Variants of an antibody Fv against a DUF3219 protein

The target was a DUF3219 domain-containing protein from Bacillaceae.

Target sequence (residues cited without a prefix): MSEQVIINGYTIETESLNERKAPETNQLILELQFKVKHEDYHEVTTLLYKNDFTVEVPTRGIKCNANISNYSTSVTNLYEKDSVGTFKLELIEK

Starting Fv (heavy chain H: and light chain L:, each numbered sequentially): VH: EVQLVQSGAEVKKPGSSVKVSCKASGGTFSRYPISWVRQAPGQGLEWMGAIYLILDKTNYAQKFQGRVTITADESTSTAYMELSSLRSEDTAVYYCARESDGGFFLLYWGQGTLVTVSS VL: NFMLTQPHSVSESPGKTVTISCTRSSGNIGNYNIQWYQQRPGSAPTTVIYENNNRYSGVPDRFSGSIDSSSNSASLTISGLKTEDEADYYCQSLDMKNLRHIFGGGTKLTVL

The two are predicted to dock like this:
Amino acid sequence: MSEQVIINGYTIETESLNERKAPETNQLILELQFKVKHEDYHEVTTLLYKNDFTVEVPTRGIKCNANISNYSTSVTNLYEKDSVGTFKLELIEK
Amino acid sequence: EVQLVQSGAEVKKPGSSVKVSCKASGGTFSRYPISWVRQAPGQGLEWMGAIYLILDKTNYAQKFQGRVTITADESTSTAYMELSSLRSEDTAVYYCARESDGGFFLLYWGQGTLVTVSS
Amino acid sequence: NFMLTQPHSVSESPGKTVTISCTRSSGNIGNYNIQWYQQRPGSAPTTVIYENNNRYSGVPDRFSGSIDSSSNSASLTISGLKTEDEADYYCQSLDMKNLRHIFGGGTKLTVL
């Protein structure tokens, strides 16, 4: 079973989820990778544009406020009906 | 499929304002951000700002803050860029561009609108 | 805030290979998506490469994009140059924190 990350109430089923602490500030950093179907691209990108999140990871007992510190995407067949994008997202606790 | 058609060329005097329109077709107008990018003669592309209708938000490049206003009319699927206090340095081709569905880049471009500021 | 710096111009002969660089002033370029646009005189820009190394639909496979983290730069490589490749090329990235699109200064490619 994948771990869930909930961002502003939007539930993401992650392919991978890693946590670490920033070296000097001890801020929580979450690195996640997940798939996004073509029909969900707009909802996900709109969420990310807010860049001010309440983040929950129930399986790890995490709840925090965070911003994006890093992101990348890979969408091989960008506008095909069945395309699936891979989003890699790094969130850093405020 | 997605097409952006801009208003025609304009000649303006210094100190006046210009309002360029950008009519979108072939897609859902309110779902995607519309940016404005200008290019002075012989110069590079310069992002001016964008409207994010679904977020009810506009963002402007620092250089244009206070002089540019970006708006939209959903009923006509048209975005507008108004630039005030025009000077000769504002002579440029002004483009509207719509972002891609999931790549955060400018994919669909209007044909450009030449604005000439001269006395 | 960051800047994207490109060489002002590059030139090469037909059939040869050219590389156009795009250097990011701060932050690790490998953590962000870089796009490449082509602009012919009198025309609007068109997408060549999106998300660092993906060719947009209809773009010939002789166009490729890459990232080099050690030099903090992206590159657009055009092999088998044709006279029709003569254009201005811009790199671009999104400043996600401020929701602002940042363009490089542009590179004029001349095919001699």
């Amino acid at each position: 079973m994948s771990e869930q990350v909930i961002i502003n109430g939007y539930t993401i089923e992650t392919e991978s989820l890693n946590e670490r602490k920033a070296p000097e500030t001890n801020q929580l950093i979450l690195e996640l990778q997940f798939k996004v179907k073509h029909e969900d691209y707009h909802e996900v990108t709109t969420l990310l544009y807010k860049n001010d999140f309440t983040v929950e990871v129930p399986t790890r007992g995490i709840k925090c406020n965070a911003n994006i510190s890093n992101y990348s995407t890979s969408v091989t067949n960008l506008y095909e009906k069945d395309s699936v994008g891979t989003f890699k997202l790094e969130l850093i606790e405020k | 499929e997605v097409q952006l058609v801009q208003s025609g060329a304009e000649v303006k005097k210094p100190g006046s304002s210009v309002k360029v329109s950008c009519k979108a077709s072939g897609g859902t107008f309110s779902r995607y951000p519309i940016s404005w990018v200008r290019q002075a003669p012989g110069q590079g592309l310069e992002w001016m700002g964008a409207i994010y209708l679904i977020l009810d938000k506009t963002n402007y490049a620092q250089k244009f803050q206070g002089r540019v206003t970006i708006t939209a009319d959903e009923s006509t699927s048209t975005a507008y860029m108004e630039l005030s206090s025009l000077r000769s340095e504002d002579t440029a081709v002004y483009y509207c561009a719509r972002e891609s569905d999931g790549g955060f880049f400018l994919l669909y471009w209007g044909q450009g609108t030449l604005v000439t500021v001269s006395s | 805030n960051f800047m994207l710096t490109q060489p002002h111009s590059v030139s090469e002969s037909p059939g040869k290979t050219v590389t156009i660089s795009c250097t990011r002033s701060s932050g690790n370029i490998g953590n962000y998506n870089i796009q490449w646009y082509q602009q012919r005189p009198g025309s609007a820009p068109t997408t060549v490469i999106y998300e660092n190394n993906n060719r947009y639909s209809g773009v010939p496979d002789r166009f490729s994009g890459s990232i080099d983290s050690s030099s903090n730069s992206a590159s657009l490589t055009i092999s088998g140059l044709k006279t029709e490749d003569e254009a201005d090329y811009y790199c671009q990235s999104l400043d996600m924190k401020n929701l602002r699109h940042i363009f490089g200064g542009g590179t004029k490619l001349t095919v001699l």

All structures and effects were computed, and none was measured experimentally.

The first mutant changed H:Asp101 to Glu in CDR-H3, where the aspartate only grazed target residues His38, Tyr41, Thr45 and Tyr79. With this change, the modelled complex seemed about as tightly bound. The longer glutamate rested against Tyr79, apparently to little benefit, and the starting design remained the current lead.

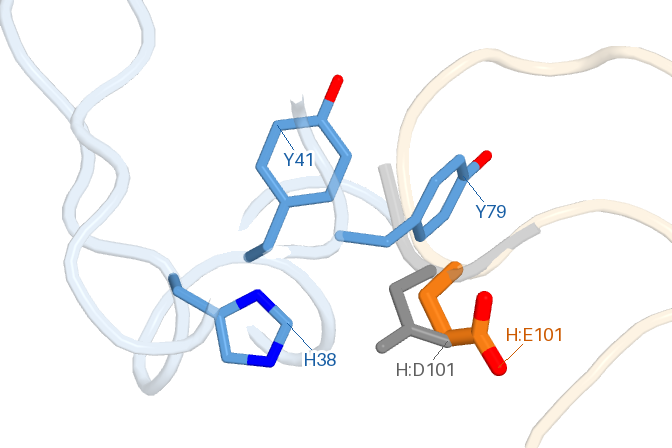
H:Asp101 to Glu, with the old side chain gray, the new one orange, and target His38, Tyr41 and Tyr79 blue. Each close-up shows one of several predicted models, with close polar atoms joined by dashes; the description keeps to bonds found in a majority of the models.

The second mutant combined H:Tyr52 to Phe and H:Ile54 to Asp in CDR-H2. The tyrosine had contacted Tyr49, and the isoleucine His42 and Thr46, all helical target residues. Predicted recognition of the target improved, and this mutant became the current lead. H:Phe52 kept the Tyr49 contact, while H:Asp54 hydrogen-bonded to His42. A polar partner may have suited the histidine, although neither change was tested alone.

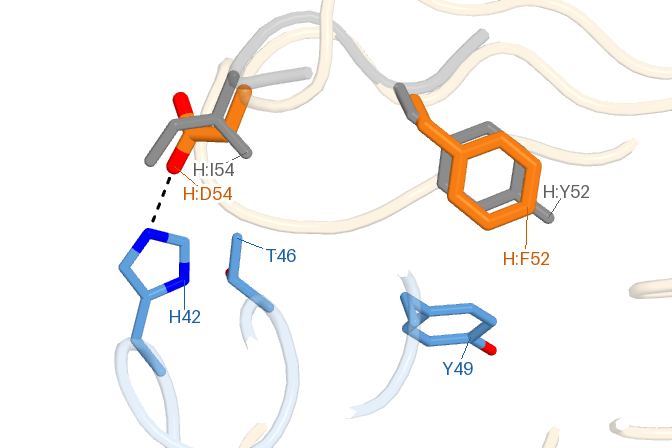
H:Tyr52 to Phe and H:Ile54 to Asp, beside target His42, Thr46 and Tyr49.

H:Tyr32 to Met replaced a CDR-H1 ring that lay against His42. This binder was predicted to be a comparable hit to the current lead and was not adopted. Methionine only brushed His42, Thr45 and Tyr49, suggesting that the ring contact was dispensable here.

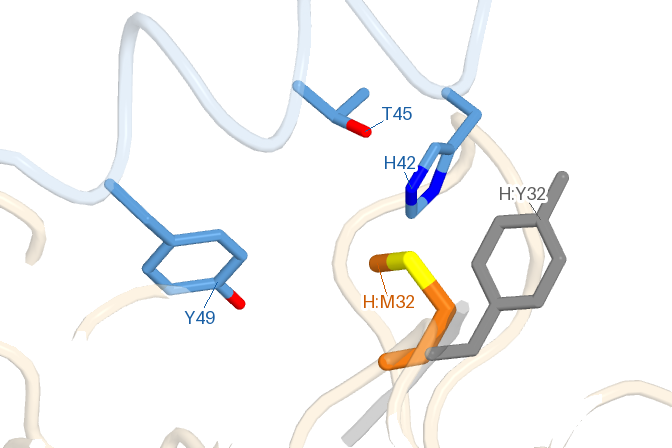
H:Tyr32 to Met, near target His42, Thr45 and Tyr49.

H:Gly103 to Ala in CDR-H3 was paired with L:Tyr56 to Pro in CDR-L2. The glycine had no stable target contact, whereas the tyrosine touched Tyr79. Predicted affinity increased, and both changes entered the current lead. Neither new residue engaged the target, but H:Phe105 and L:Tyr50 gained contacts with Leu78, and H:Lys57 met Tyr49 as H:Glu99 released it. Both changes restrict the backbone, so either may have steadied its loop.

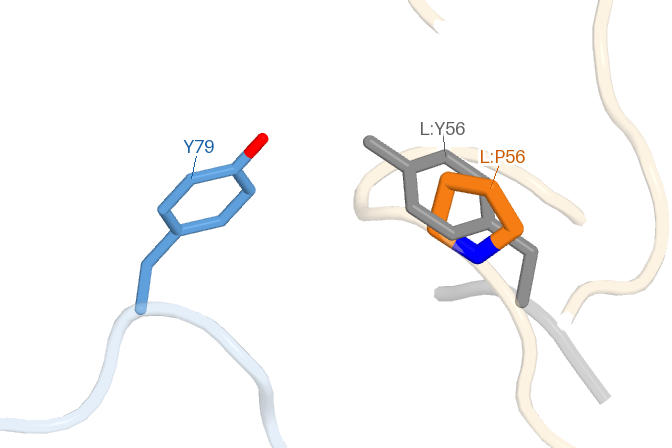
L:Tyr56 to Pro, with target Tyr79.

L:Arg100 to Val altered a CDR-L3 position with no lasting target contact. The modelled complex seemed more tightly bound, and the mutant became the current lead. Valine also stayed clear of the target, while the L:Asn31 backbone gained a hydrogen bond to Asn70. Direct contacts did not explain the gain, which may have reflected loop positioning.

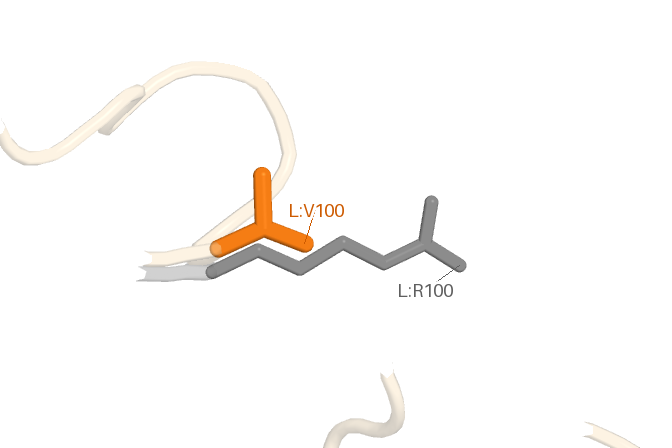
L:Arg100 to Val, with no target residue near enough to show.

H:Arg31 to Pro in CDR-H1 accompanied H:Phe104 to Ile in CDR-H3. The arginine had hydrogen-bonded to His42, and the phenylalanine sat among Thr45, Tyr49 and Tyr71. Predicted recognition was far poorer than in the current lead. Proline still bonded to His42 through its backbone, but isoleucine reached only Tyr71. Losing a ring that bridged helix and strand was a plausible cause, though the proline may have contributed.

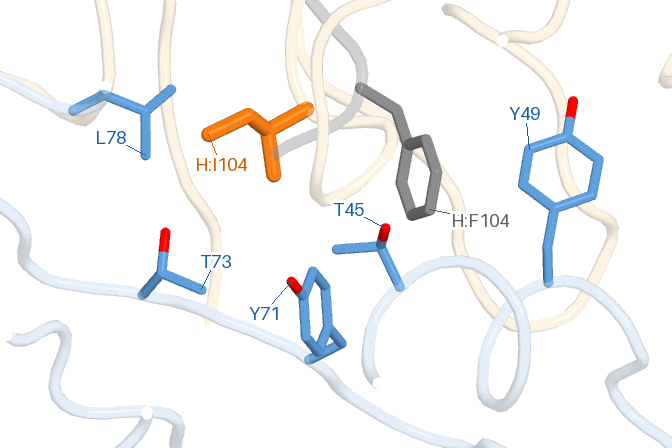
H:Phe104 to Ile, among target Thr45, Tyr49 and Tyr71.

H:Tyr32 to Ser again replaced the ring beside His42. This binder was a weaker predicted hit than the current lead. Serine made no steady contact, and hydrogen bonds to Asn70, Tyr71 and Val75 disappeared elsewhere. Since methionine had been tolerated in an earlier lead, the position probably needed bulk more than aromaticity.

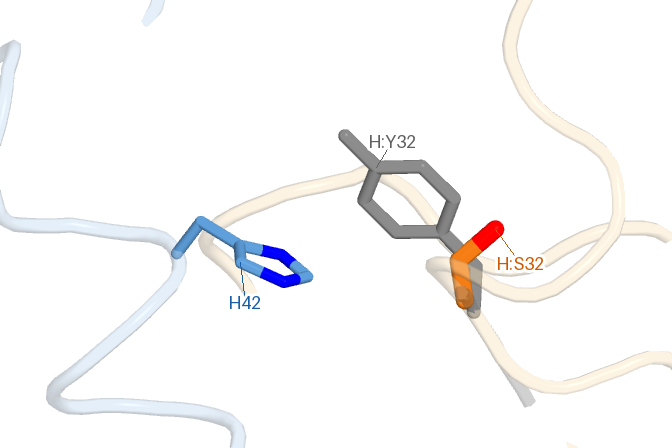
H:Tyr32 to Ser, with target His42.

H:Asp101 to Tyr and H:Leu107 to Asp were made together in CDR-H3. In the current lead, H:Asp101 touched Tyr41 and hydrogen-bonded to His42, while the leucine grazed Tyr79. Computed affinity decreased. H:Tyr101 bonded to His38 and H:Asp107 to Tyr79, but the His42 bond was lost, as were bonds elsewhere to Tyr49, Asn70 and Tyr71. The new bonds apparently did not compensate.

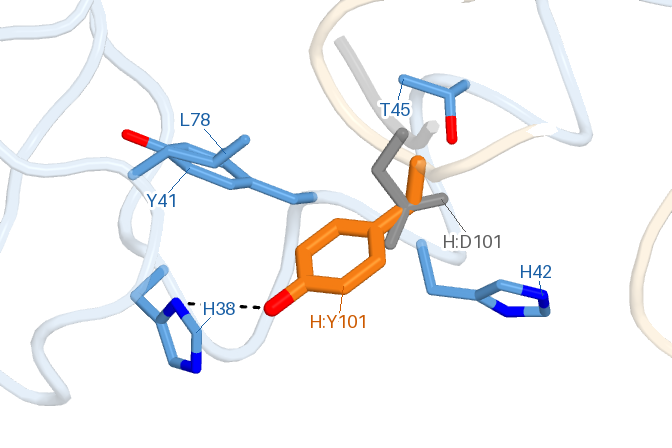
H:Asp101 to Tyr, near target His38, Tyr41 and His42.

H:Leu107 to Glu was combined with L:Leu99 to Ile in CDR-L3. The former leucine had skimmed Tyr79, and the latter rested on Tyr49. The modelled complex seemed more loosely bound. Glutamate hydrogen-bonded to Tyr79 and isoleucine retained Tyr49, but H:Arg31 lost its bond to His42 and H:Phe52 its contact with Thr46. Either the added charge or the altered branching may have shifted the fit against the helix.

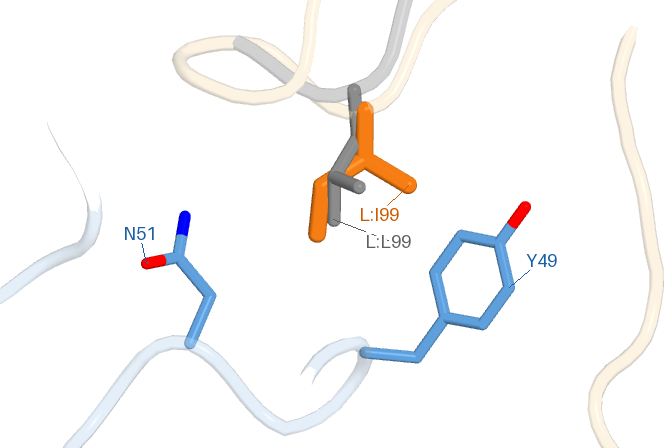
L:Leu99 to Ile, beside target Tyr49 and Asn51.

H:Asp101 to Tyr was next joined by L:Met96 to Phe in CDR-L3. The aspartate had engaged Tyr41 and His42, and the methionine side chain Leu48, Ile68 and Tyr71. Predicted recognition was much poorer than in the current lead. H:Tyr101 bonded to His38 instead of His42, and L:Phe96 lost Leu48. A rigid ring may have fitted this hydrophobic patch less well than flexible methionine, although its effect was not isolated.

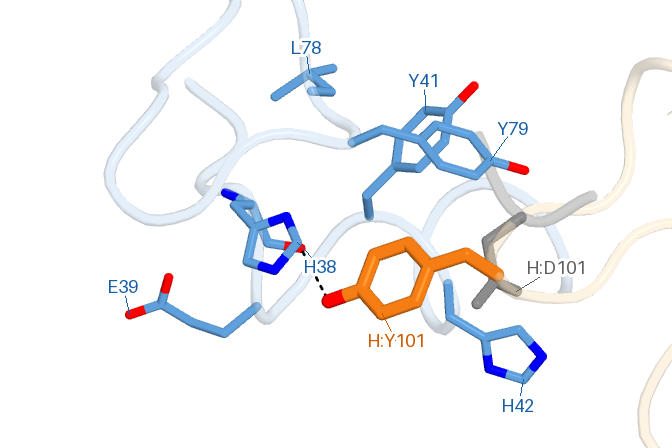
H:Asp101 to Tyr near target His38, Tyr41, His42 and Tyr79, with the old binder overlaid on the new pose.

Another mutant carried L:Tyr32 to Phe in CDR-L1 and L:Leu99 to Ile, at positions touching Asn70 and Tyr49, respectively. It was predicted to be a weaker hit than the current lead. Phenylalanine added a Tyr71 contact and isoleucine an Asn51 contact, but hydrogen bonds from H:Asn59 to Tyr49 and L:Asn31 to Asn70 disappeared. Both mutants containing L:Ile99 had thus declined, which suggested a preference for leucine without establishing it.

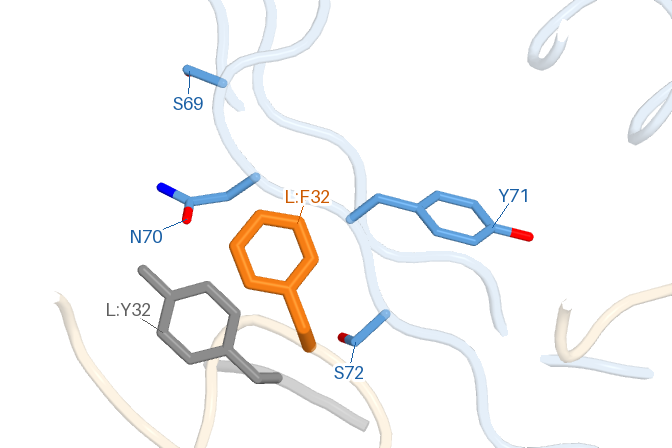
L:Tyr32 to Phe, alongside target Ser69, Asn70, Tyr71 and Ser72.

H:Asp101 to Tyr, replacing the partner of Tyr41 and His42, was also paired with L:Asn33 to Asp in CDR-L1. The asparagine had touched Ser72 and bonded to both backbone and side chain of Thr73. Predicted affinity fell sharply. H:Tyr101 exchanged His42 for Tyr79, and L:Asp33 kept only the bond to the Thr73 side chain. Aspartate lacks the amide's hydrogen-bond donor, which may explain part of the decline.

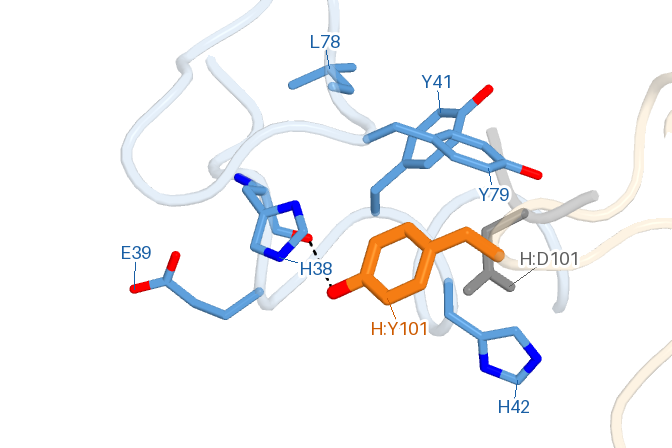
H:Asp101 to Tyr near target Tyr41, His42 and Tyr79, with the old binder superposed on the new pose.

H:Phe52 to Ile replaced a ring lying against Thr46 and Tyr49. With this change alone, the modelled complex seemed far more loosely bound. Isoleucine retained only Tyr49, which lost its contacts with H:Lys57 and H:Asn59. New hydrogen bonds elsewhere did not offset this, suggesting that the broad aromatic face helped seat CDR-H2 on the helix.

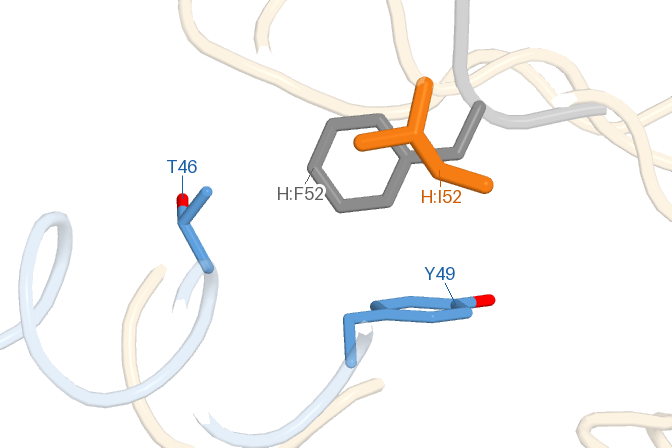
H:Phe52 to Ile, beside target Thr46 and Tyr49.

H:Gly102 to Tyr added a side chain where the CDR-H3 backbone had hydrogen-bonded to Tyr71. Computed recognition was poorer than in the current lead. Tyrosine reached His38, Tyr41, Leu78 and Tyr79, but the backbone bond vanished and neighbouring H:Asp101 released His42. Glycine probably allowed a close approach that the extra contacts could not replace.

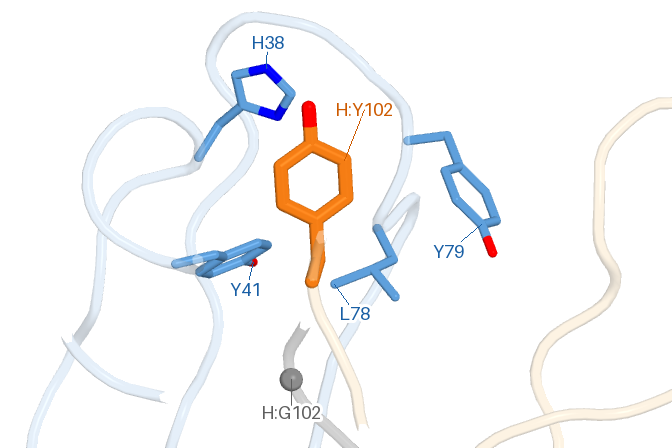
H:Gly102 to Tyr among target His38, Tyr41, Leu78 and Tyr79, with the old binder overlaid on the new pose.

H:Tyr32 to Thr was combined with the framework change L:Tyr50 to Met. The heavy-chain tyrosine had touched His42, while the light-chain one lay against Leu78 and bonded to its backbone. This binder was a far weaker predicted hit than the current lead. Neither replacement held a steady contact, and H:Phe105 also lost Leu78. The pair probably loosened the hold on the target's helix and loop together.

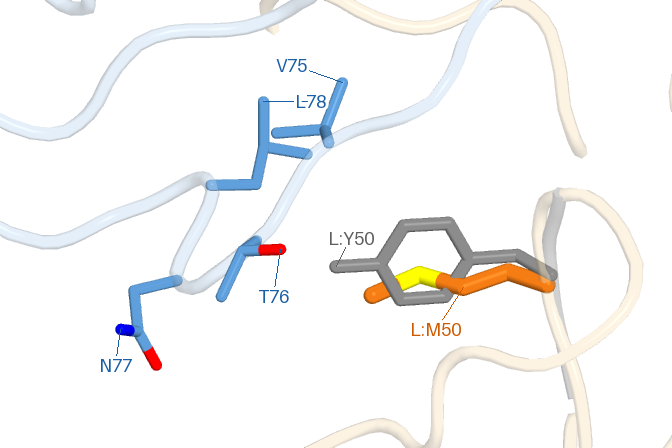
L:Tyr50 to Met, with target Val75, Thr76, Asn77 and Leu78.

H:Asp101 to Phe and L:Met96 to Phe replaced side chains contacting Tyr41 and His42, and Leu48, Ile68 and Tyr71, respectively. Predicted affinity decreased greatly. H:Phe101 lay against His38 and Tyr79 without hydrogen bonding, and L:Phe96 again missed Leu48. As with the corresponding tyrosine mutant, the added rings may have disturbed CDR-H3, CDR-L3 or both.

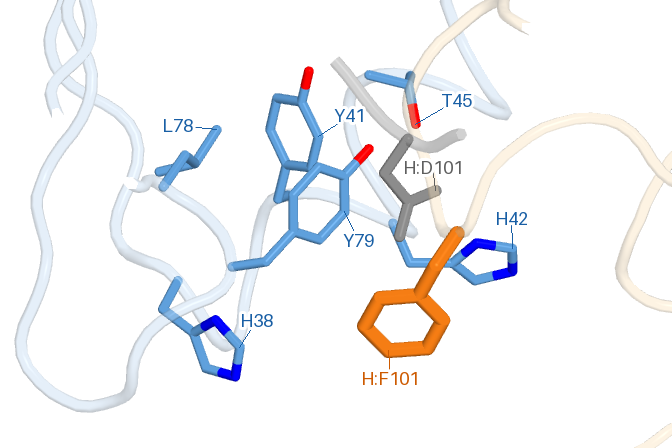
H:Asp101 to Phe, near target His38, Tyr41, His42 and Tyr79.

The best design was therefore the fifth mutant, carrying H:Tyr52 to Phe, H:Ile54 to Asp, H:Gly103 to Ala, L:Tyr56 to Pro and L:Arg100 to Val. Its predicted binding was far better than that of the starting design, and its interface was modelled with moderate confidence.

Final Fv: VH: EVQLVQSGAEVKKPGSSVKVSCKASGGTFSRYPISWVRQAPGQGLEWMGAIFLDLDKTNYAQKFQGRVTITADESTSTAYMELSSLRSEDTAVYYCARESDGAFFLLYWGQGTLVTVSS VL: NFMLTQPHSVSESPGKTVTISCTRSSGNIGNYNIQWYQQRPGSAPTTVIYENNNRPSGVPDRFSGSIDSSSNSASLTISGLKTEDEADYYCQSLDMKNLVHIFGGGTKLTVL

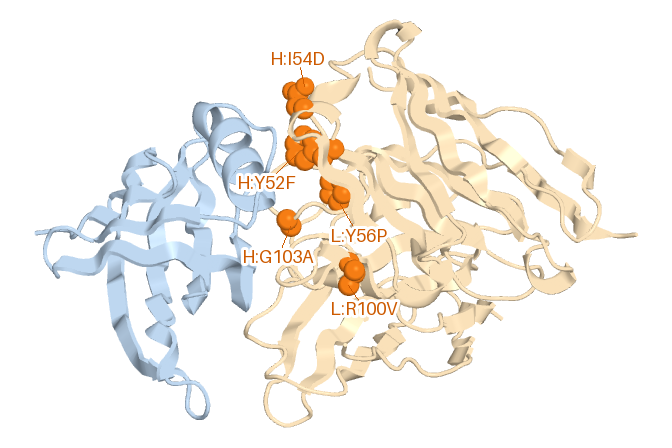
The final complex, with the target pale blue, the binder pale orange, and side chains differing from the start as orange spheres.

Overall, the predictions favored a binder spanning the target's helical face, the adjacent strand and the loop around Leu78. On the helix, they favored aromatic rings at H:52 and H:104 around Tyr49, a bulky residue at H:32, an acidic one at H:101 near His42 and, tentatively, leucine at L:99. Along the strand, the preferred design placed flexible L:Met96 against Ile68 and Tyr71, kept H:Gly102 for its backbone bond, and offered Thr73 the polar side chains of L:Asn33 and L:Glu51. Aromatic L:Tyr50 and H:Phe105 held Leu78. Away from steady contact, the predictions favored L:Val100 and, as a pair, H:Ala103 and L:Pro56. They disfavored isoleucine at H:52, serine at H:32 and tyrosine at H:102. On the evidence of combined changes only, they also disfavored rings at H:101 or L:96, acids at H:107 or L:33, and removing the ring at H:104 or L:50. Larger side chains that added contacts while displacing existing hydrogen bonds repeatedly accompanied weaker predicted binding.